# Design review: a minibinder against an Enterococcus DUF1642 domain-containing protein

The surface that the binder covered on this Enterococcus DUF1642 domain-containing protein had two main parts: an exposed strand edge offering backbone hydrogen bonds, and a neighbouring helical face mixing hydrophobic and charged side chains. All structures and binding outcomes here were computed from a model of the interface, and none was measured.

Target sequence: MEERKFKCLKSFTSEGRYCLRDEIYTAYKISHGWKFVFENGEMNFTSNLFERTLEDWNTVIEEVAE

Starting binder, 90 residues: MSLEEKIQEIMSNAKKELAERKARGWRKIVKRTKKKLRKLIYEETGITEIDIIVPVPGLLDEVSGELHVVFNWIISFGGQIHYFILRIPQ

The two are predicted to dock like this:
Amino acid sequence: MEERKFKCLKSFTSEGRYCLRDEIYTAYKISHGWKFVFENGEMNFTSNLFERTLEDWNTVIEEVAE
Amino acid sequence: MSLEEKIQEIMSNAKKELAERKARGWRKIVKRTKKKLRKLIYEETGITEIDIIVPVPGLLDEVSGELHVVFNWIISFGGQIHYFILRIPQ
């Protein structure tokens, strides 16, 4: 139900999954964390790991309204 | 094997090494792994401007109650950015 949206600022991979520059990606709230959906798959994070990961992704991903 | 597959193999081996030691002595493992990555990337592409950033690892609780030490890796070269998230169970 709860969603967070992110704009990809630079194309990148994470564990072989990828995001493309200028595309919008969505993370969905799940039981105890977030599911981030890439172009070619998804990855589950605990909430704490997700926030740390977003910090590490600060040059490639920007959270956007909606 | 492609360069990406060779990088993934190096990272998989680093994960196994970290897991075997439950992340004890991780600084030496990280240092050696960075060296292997730089050598591989240079040999395959000629690129010398290679950034490999590994923030200080943290402990994370899982819902199942398992503790993990997490190593985030950021590997940047030739306009490419590759992330690896190595989750090491304790």

At the start, the binder's third strand paired with the target's edge at Thr13 and Glu15. Its first and second strands lay against the target's Leu49, Arg52 and Asp56, and a loop reached the target's His32. Each step mutated the best design so far, called the parent.

## The first strand and the helical face

Step 1 changed the binder's leucine 60 to glutamine and phenylalanine 84 to leucine. Once both were in the sequence, predicted affinity was lower. Leu60 had rested against the target's Leu49, while Phe84 had only grazed its Glu15. The variant could not be placed reliably. Losing a hydrophobic contact was a plausible cause, but the two mutations were not separated.

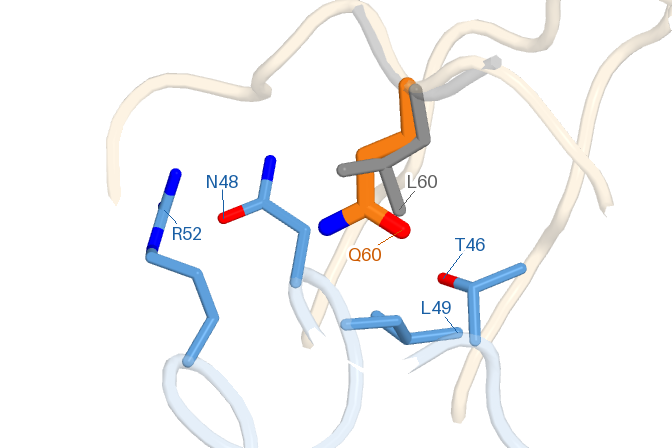
Leucine 60 to glutamine, with the old side chain in gray, the new one in orange and target residues Thr46, Asn48, Leu49 and Arg52 in blue. Here and below, any dashes link polar atoms that lie close in one sampled model; a bond that most other predictions lack is treated as absent in the text.

Bearing proline 57 to tyrosine in step 2, the binder was predicted to bind less strongly. Pro57 had made no lasting contact with the target, and the variant had no dependable binding pose, so the contacts offered no explanation.

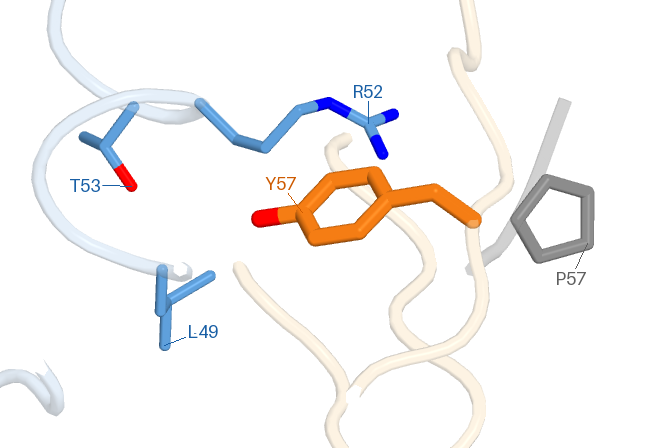
Proline 57 to tyrosine, beside the target's Leu49, Arg52 and Thr53.

Step 3, proline 55 to phenylalanine, rendered the binder less potent than the parent in the prediction. Pro55 had brushed the target's Arg52 and Asp56. The modelled complex was too uncertain to show what the ring did there, and the starting design remained the parent.

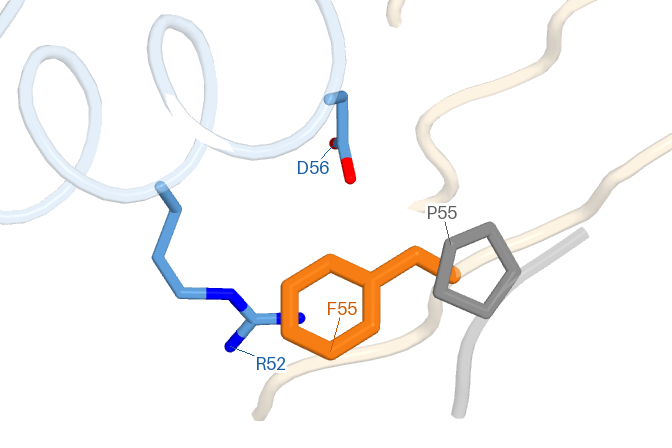
Proline 55 to phenylalanine, near the target's Arg52 and Asp56.

## The strand edge and the area around the target's Trp57

Step 4 combined histidine 82 to phenylalanine with tyrosine 83 to leucine. Relative to the parent, the pair was predicted to bind far better, and both were carried forward. Phe82 lay against the target's Thr13, to which histidine had hydrogen-bonded. Leu83 kept the tyrosine's hydrophobic partners on the target, Phe12, Trp57 and Val60, and its backbone pairing with Thr13, while bonding to Ser14 in place of Glu15.

Elsewhere, the binder's Pro55, Asn72 and Ile74 gained contacts with the target's Asp56, Thr53 and Trp57 respectively, and its Ile85 and Arg87 lost hydrogen bonds. The smaller leucine may have let the sheet settle against the helix, although neither mutation could be credited alone.

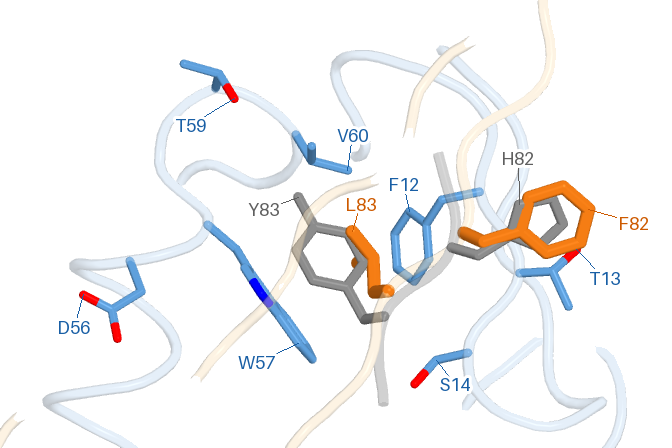
Histidine 82 to phenylalanine and tyrosine 83 to leucine, with the target's Phe12, Thr13, Ser14, Trp57 and Val60.

Once asparagine 72 to glutamine was introduced in step 5, computed affinity fell. Asn72 had hydrogen-bonded to the target's Thr53 and Asp56 and leaned on Asp56 and Trp57. Glutamine bonded to Thr53 and Trp57, giving up the bond to Asp56 and the packing against Trp57. Its extra methylene probably put the amide in a less suitable spot.

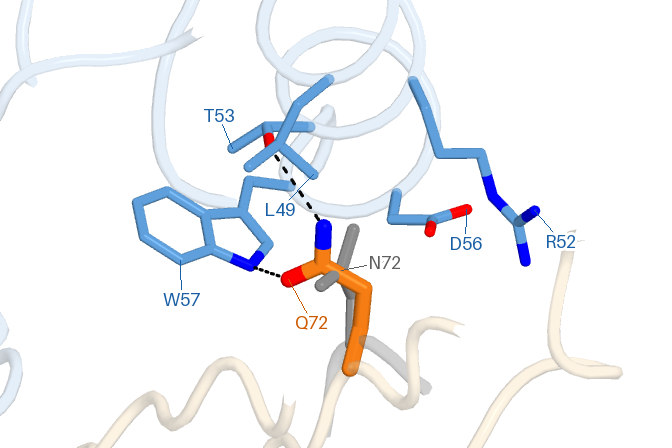
Asparagine 72 to glutamine, facing the target's Thr53, Asp56 and Trp57.

Carrying glutamate 62 to glutamine and isoleucine 81 to arginine in step 6, the binder was expected to bind far less strongly. Glu62 had hydrogen-bonded to the target's Thr46, and Ile81 had sat against its Lys10 and Phe12. No reliable pose emerged. An arginine next to a lysine could have brought charge repulsion, but the loop mutation may also have contributed.

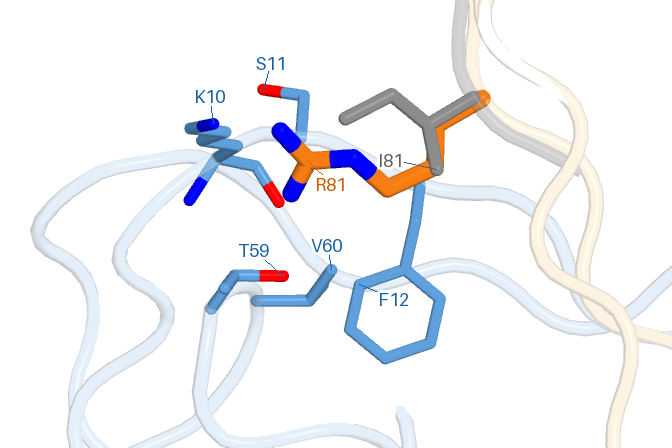
Isoleucine 81 to arginine, near the target's Lys10, Phe12 and Val60.

## The rim of the interface

In step 7, proline 57 to tyrosine made the binder more potent than the parent in the model, and it was kept. Where proline had only skimmed the target's Arg52, tyrosine lay against it and hydrogen-bonded to Asp56, as suits an aromatic ring with a polar tip. The binder's Leu59 and Leu60 also gained contacts around the target's Asn48, while its Val56, Asn72 and Ile74 lost some of theirs.

The same mutation had been unfavorable in step 2. Its value therefore appeared to depend on the changes at binder positions 82 and 83, perhaps through how they seated the sheet.

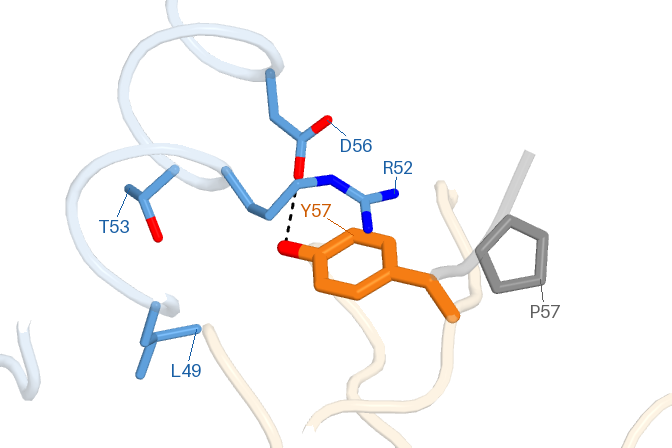
Proline 57 to tyrosine, with the target's Leu49, Arg52, Thr53 and Asp56.

Relative to this parent, aspartate 61 to threonine in step 8 was predicted to bind worse. The aspartate's faint contact with the target's Thr46 disappeared, and the binder's Glu62 shifted its packing from the target's Asn48 to Ser47, gaining a hydrogen bond there. The cost may have been indirect, through the shape of the adjoining loop.

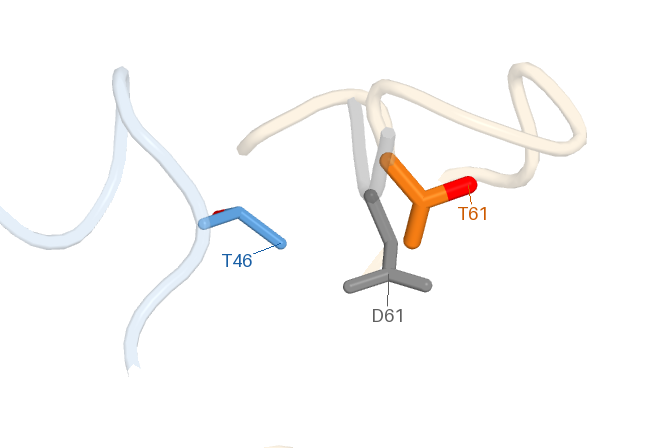
Aspartate 61 to threonine, beside the target's Thr46.

With glutamine 8 to arginine in place in step 9, modelled affinity was far lower. Gln8, in the binder's first helix, had only just reached the target's Glu15 and Gly16, and the variant found no trustworthy placement. Such light contacts did not explain so large a loss, especially as a nearby glutamate might have attracted arginine.

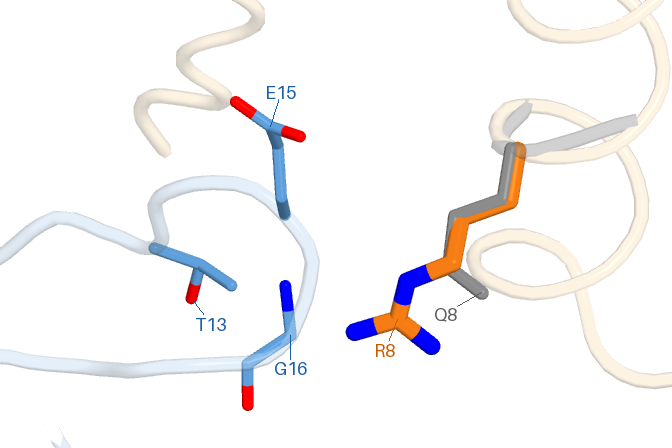
Glutamine 8 to arginine, near the target's Thr13, Glu15 and Gly16.

Bearing proline 55 to phenylalanine in step 10, the binder was predicted to bind more strongly, and it became the parent. Phe55 rested on the target's Asp56 as proline had. The binder's Asn72 and Ile74 gained packing against the target's Trp57, and Glu62 moved its packing from the target's Thr46 to Ser47. Removing a rigid proline may have helped the sheet adjust, but step 3 suggested that this required some of the intervening mutations.

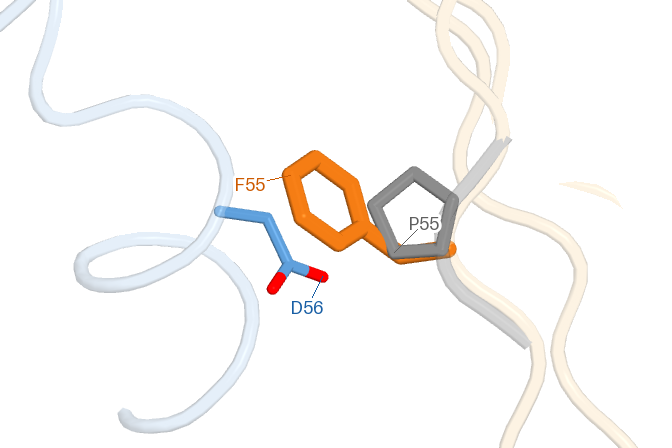
Proline 55 to phenylalanine, next to the target's Asp56.

## The paired strand and the helix start at the target's Ser47

Step 11, leucine 83 to proline with arginine 87 to glutamine, left the binder far less potent by prediction. Leu83 had paired its backbone with the target's Thr13 and Glu15, and Arg87 had lain against the target's Leu49. The variant lacked a credible pose. Proline has no backbone amide hydrogen and likely disrupted the pairing, though its effect was not isolated.

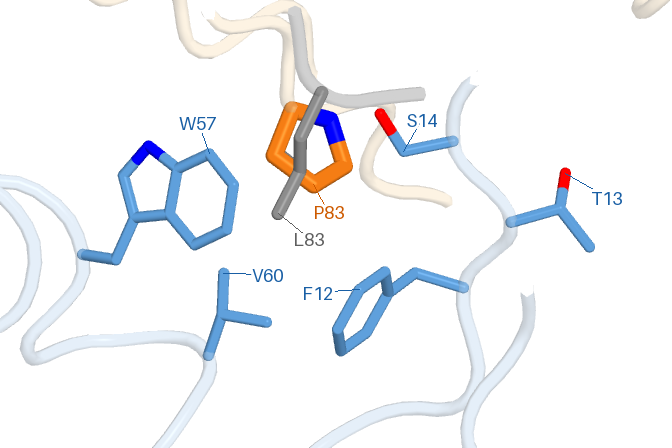
Leucine 83 to proline, with the target's Phe12, Thr13, Ser14 and Trp57.

Compared with the parent, glutamate 62 to glycine in step 12 was computed to bind worse. Glu62 had nestled against the target's Ser47 and Asn48 and hydrogen-bonded to their backbone, a natural role for a carboxylate at the start of a helix. Glycine held no stable contact, and the binder's Leu60 lost its backbone bond to Asn48, suggesting that the glutamate had anchored this stretch.

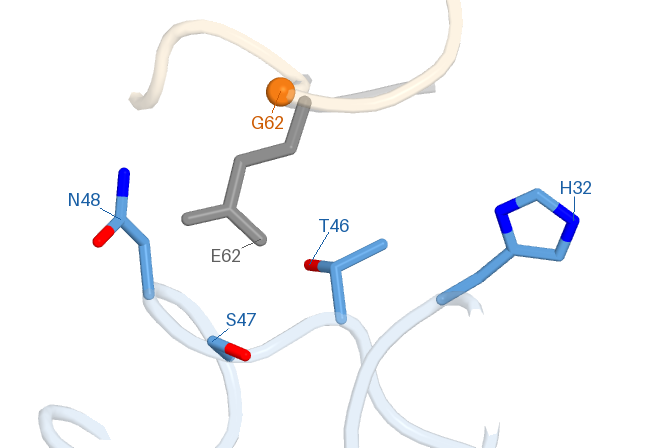
Glutamate 62 to glycine, near the target's His32, Thr46, Ser47 and Asn48.

Once step 13 had introduced leucine 59 to valine and phenylalanine 84 to leucine, predicted affinity was far lower. Leu59 had covered the target's Asn48 and Leu49, and Phe84 its Glu15. The smaller replacements may have fallen short of these partners, but no pose was firm enough to tell. Leu84 had also featured in step 1, and in neither case was it tested alone.

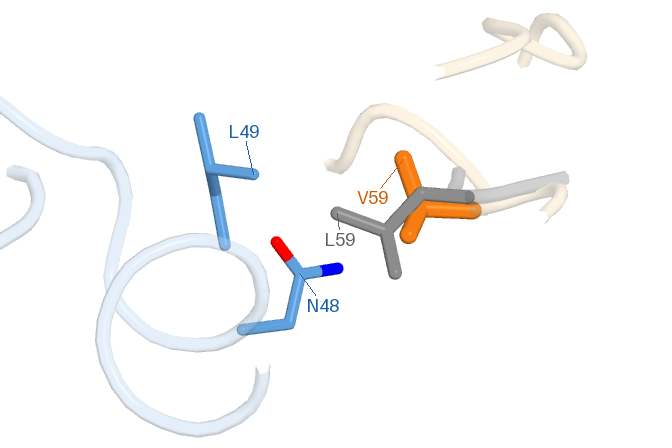
Leucine 59 to valine, beside the target's Asn48 and Leu49.

With leucine 59 to serine alone in step 14, the binder was expected to hold the target less strongly. Serine made only glancing contact with the target's Thr46 and Leu49. The binder's Leu60 lost its bond to the target's Asn48, and Glu62 let go of Ser47. New packing between the binder's Tyr57 and the target's Leu49 did not compensate, so leucine's bulk seemed to support its neighbours as well.

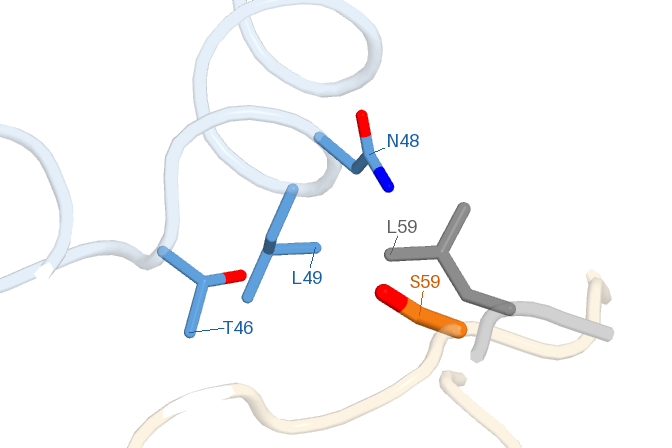
Leucine 59 to serine, with the target's Thr46, Asn48 and Leu49.

## Side chains along the first and third strands

Step 15, phenylalanine 55 to asparagine, left the binder about as potent as the parent in the model, and Phe55 stayed. Asparagine remained against the target's Asp56 and added a hydrogen bond to it, while the binder's Asn72 and Ile74 lost their packing with the target's Trp57. These changes may have cancelled out, and an aromatic ring did not appear essential here.

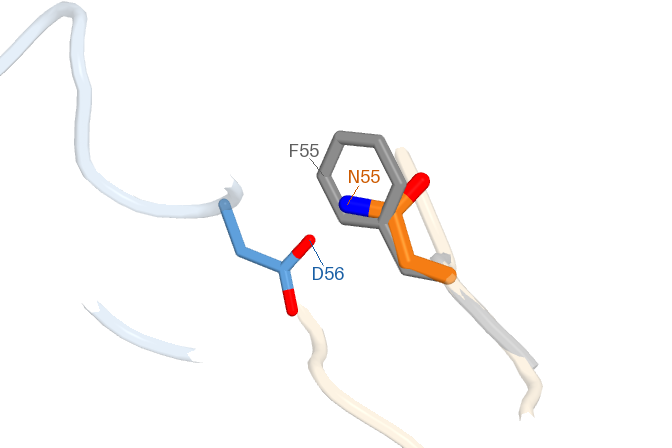
Phenylalanine 55 to asparagine, beside the target's Asp56.

Step 16 paired leucine 59 to glutamine with phenylalanine 82 to glutamine. Relative to the parent, the variant was predicted to bind far worse. Gln59 still covered the target's Asn48 and Leu49 and added a bond to the Asn48 backbone, but Gln82 scarcely reached the target's Thr13. The binder's Leu60 lost its bond to Asn48, while Glu62 gained one and stopped packing against the target's Ser47. The new hydrogen bonds apparently could not replace hydrophobic contact, though each mutation's share was unknown.

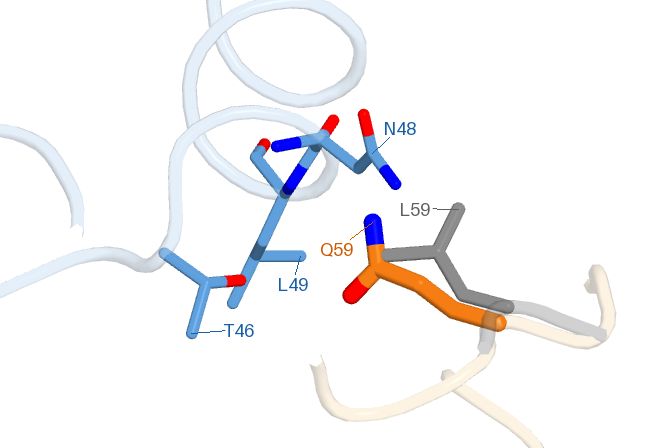
Leucine 59 to glutamine, near the target's Thr46, Asn48 and Leu49.

Once phenylalanine 84 to tyrosine was made in step 17, computed affinity was essentially unchanged, and the parent was retained. Both rings lay against the target's Glu15, and the added hydroxyl found no new partner.

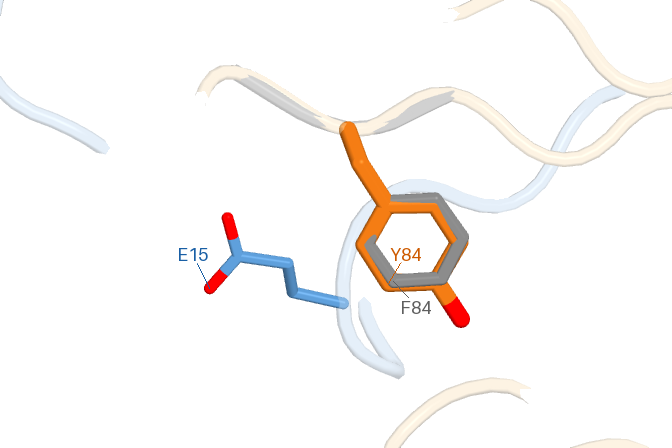
Phenylalanine 84 to tyrosine, next to the target's Glu15.

## The whole interface

The best design came from step 10 and was predicted to bind far better than the start, with a confidently modelled interface. It carried proline 55 to phenylalanine, proline 57 to tyrosine, histidine 82 to phenylalanine and tyrosine 83 to leucine.

Final binder: MSLEEKIQEIMSNAKKELAERKARGWRKIVKRTKKKLRKLIYEETGITEIDIIVFVYGLLDEVSGELHVVFNWIISFGGQIFLFILRIPQ

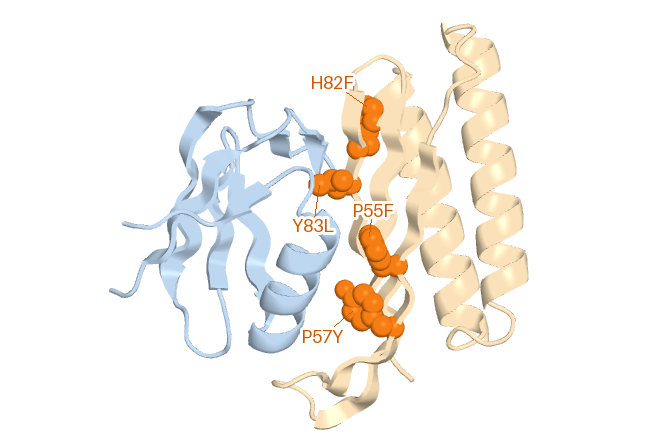
The whole final complex, with the target in pale blue, the binder in pale orange and side chains that differ from the start as orange spheres.

Along the target's strand edge, the predictions favored backbone pairing through binder positions 81 and 83, supported by hydrophobic side chains. Ile81 and Leu83 covered the target's Phe12, Trp57 and Val60 patch, and Phe82 covered its Thr13. Binder position 84 accepted phenylalanine or tyrosine.

On the helical face, they favored leucine at binder position 59 over the target's Asn48 and Leu49, glutamate at 62 against the helix start, aspartate at 61, and the short amide of asparagine at 72. Tyrosine at 57 suited the target's Arg52 and Asp56, and position 55 accepted phenylalanine or asparagine. Replacing those two prolines helped only in designs that already carried Phe82 and Leu83.

The predictions disfavored arginine at binder position 8, serine at 59, threonine at 61, glycine at 62 and glutamine at 72. On the weaker evidence of paired mutations, they also argued against proline in the pairing strand, arginine at 81, valine at 59, leucine at 84, and glutamine in place of the hydrophobic residues at 59, 60 and 82.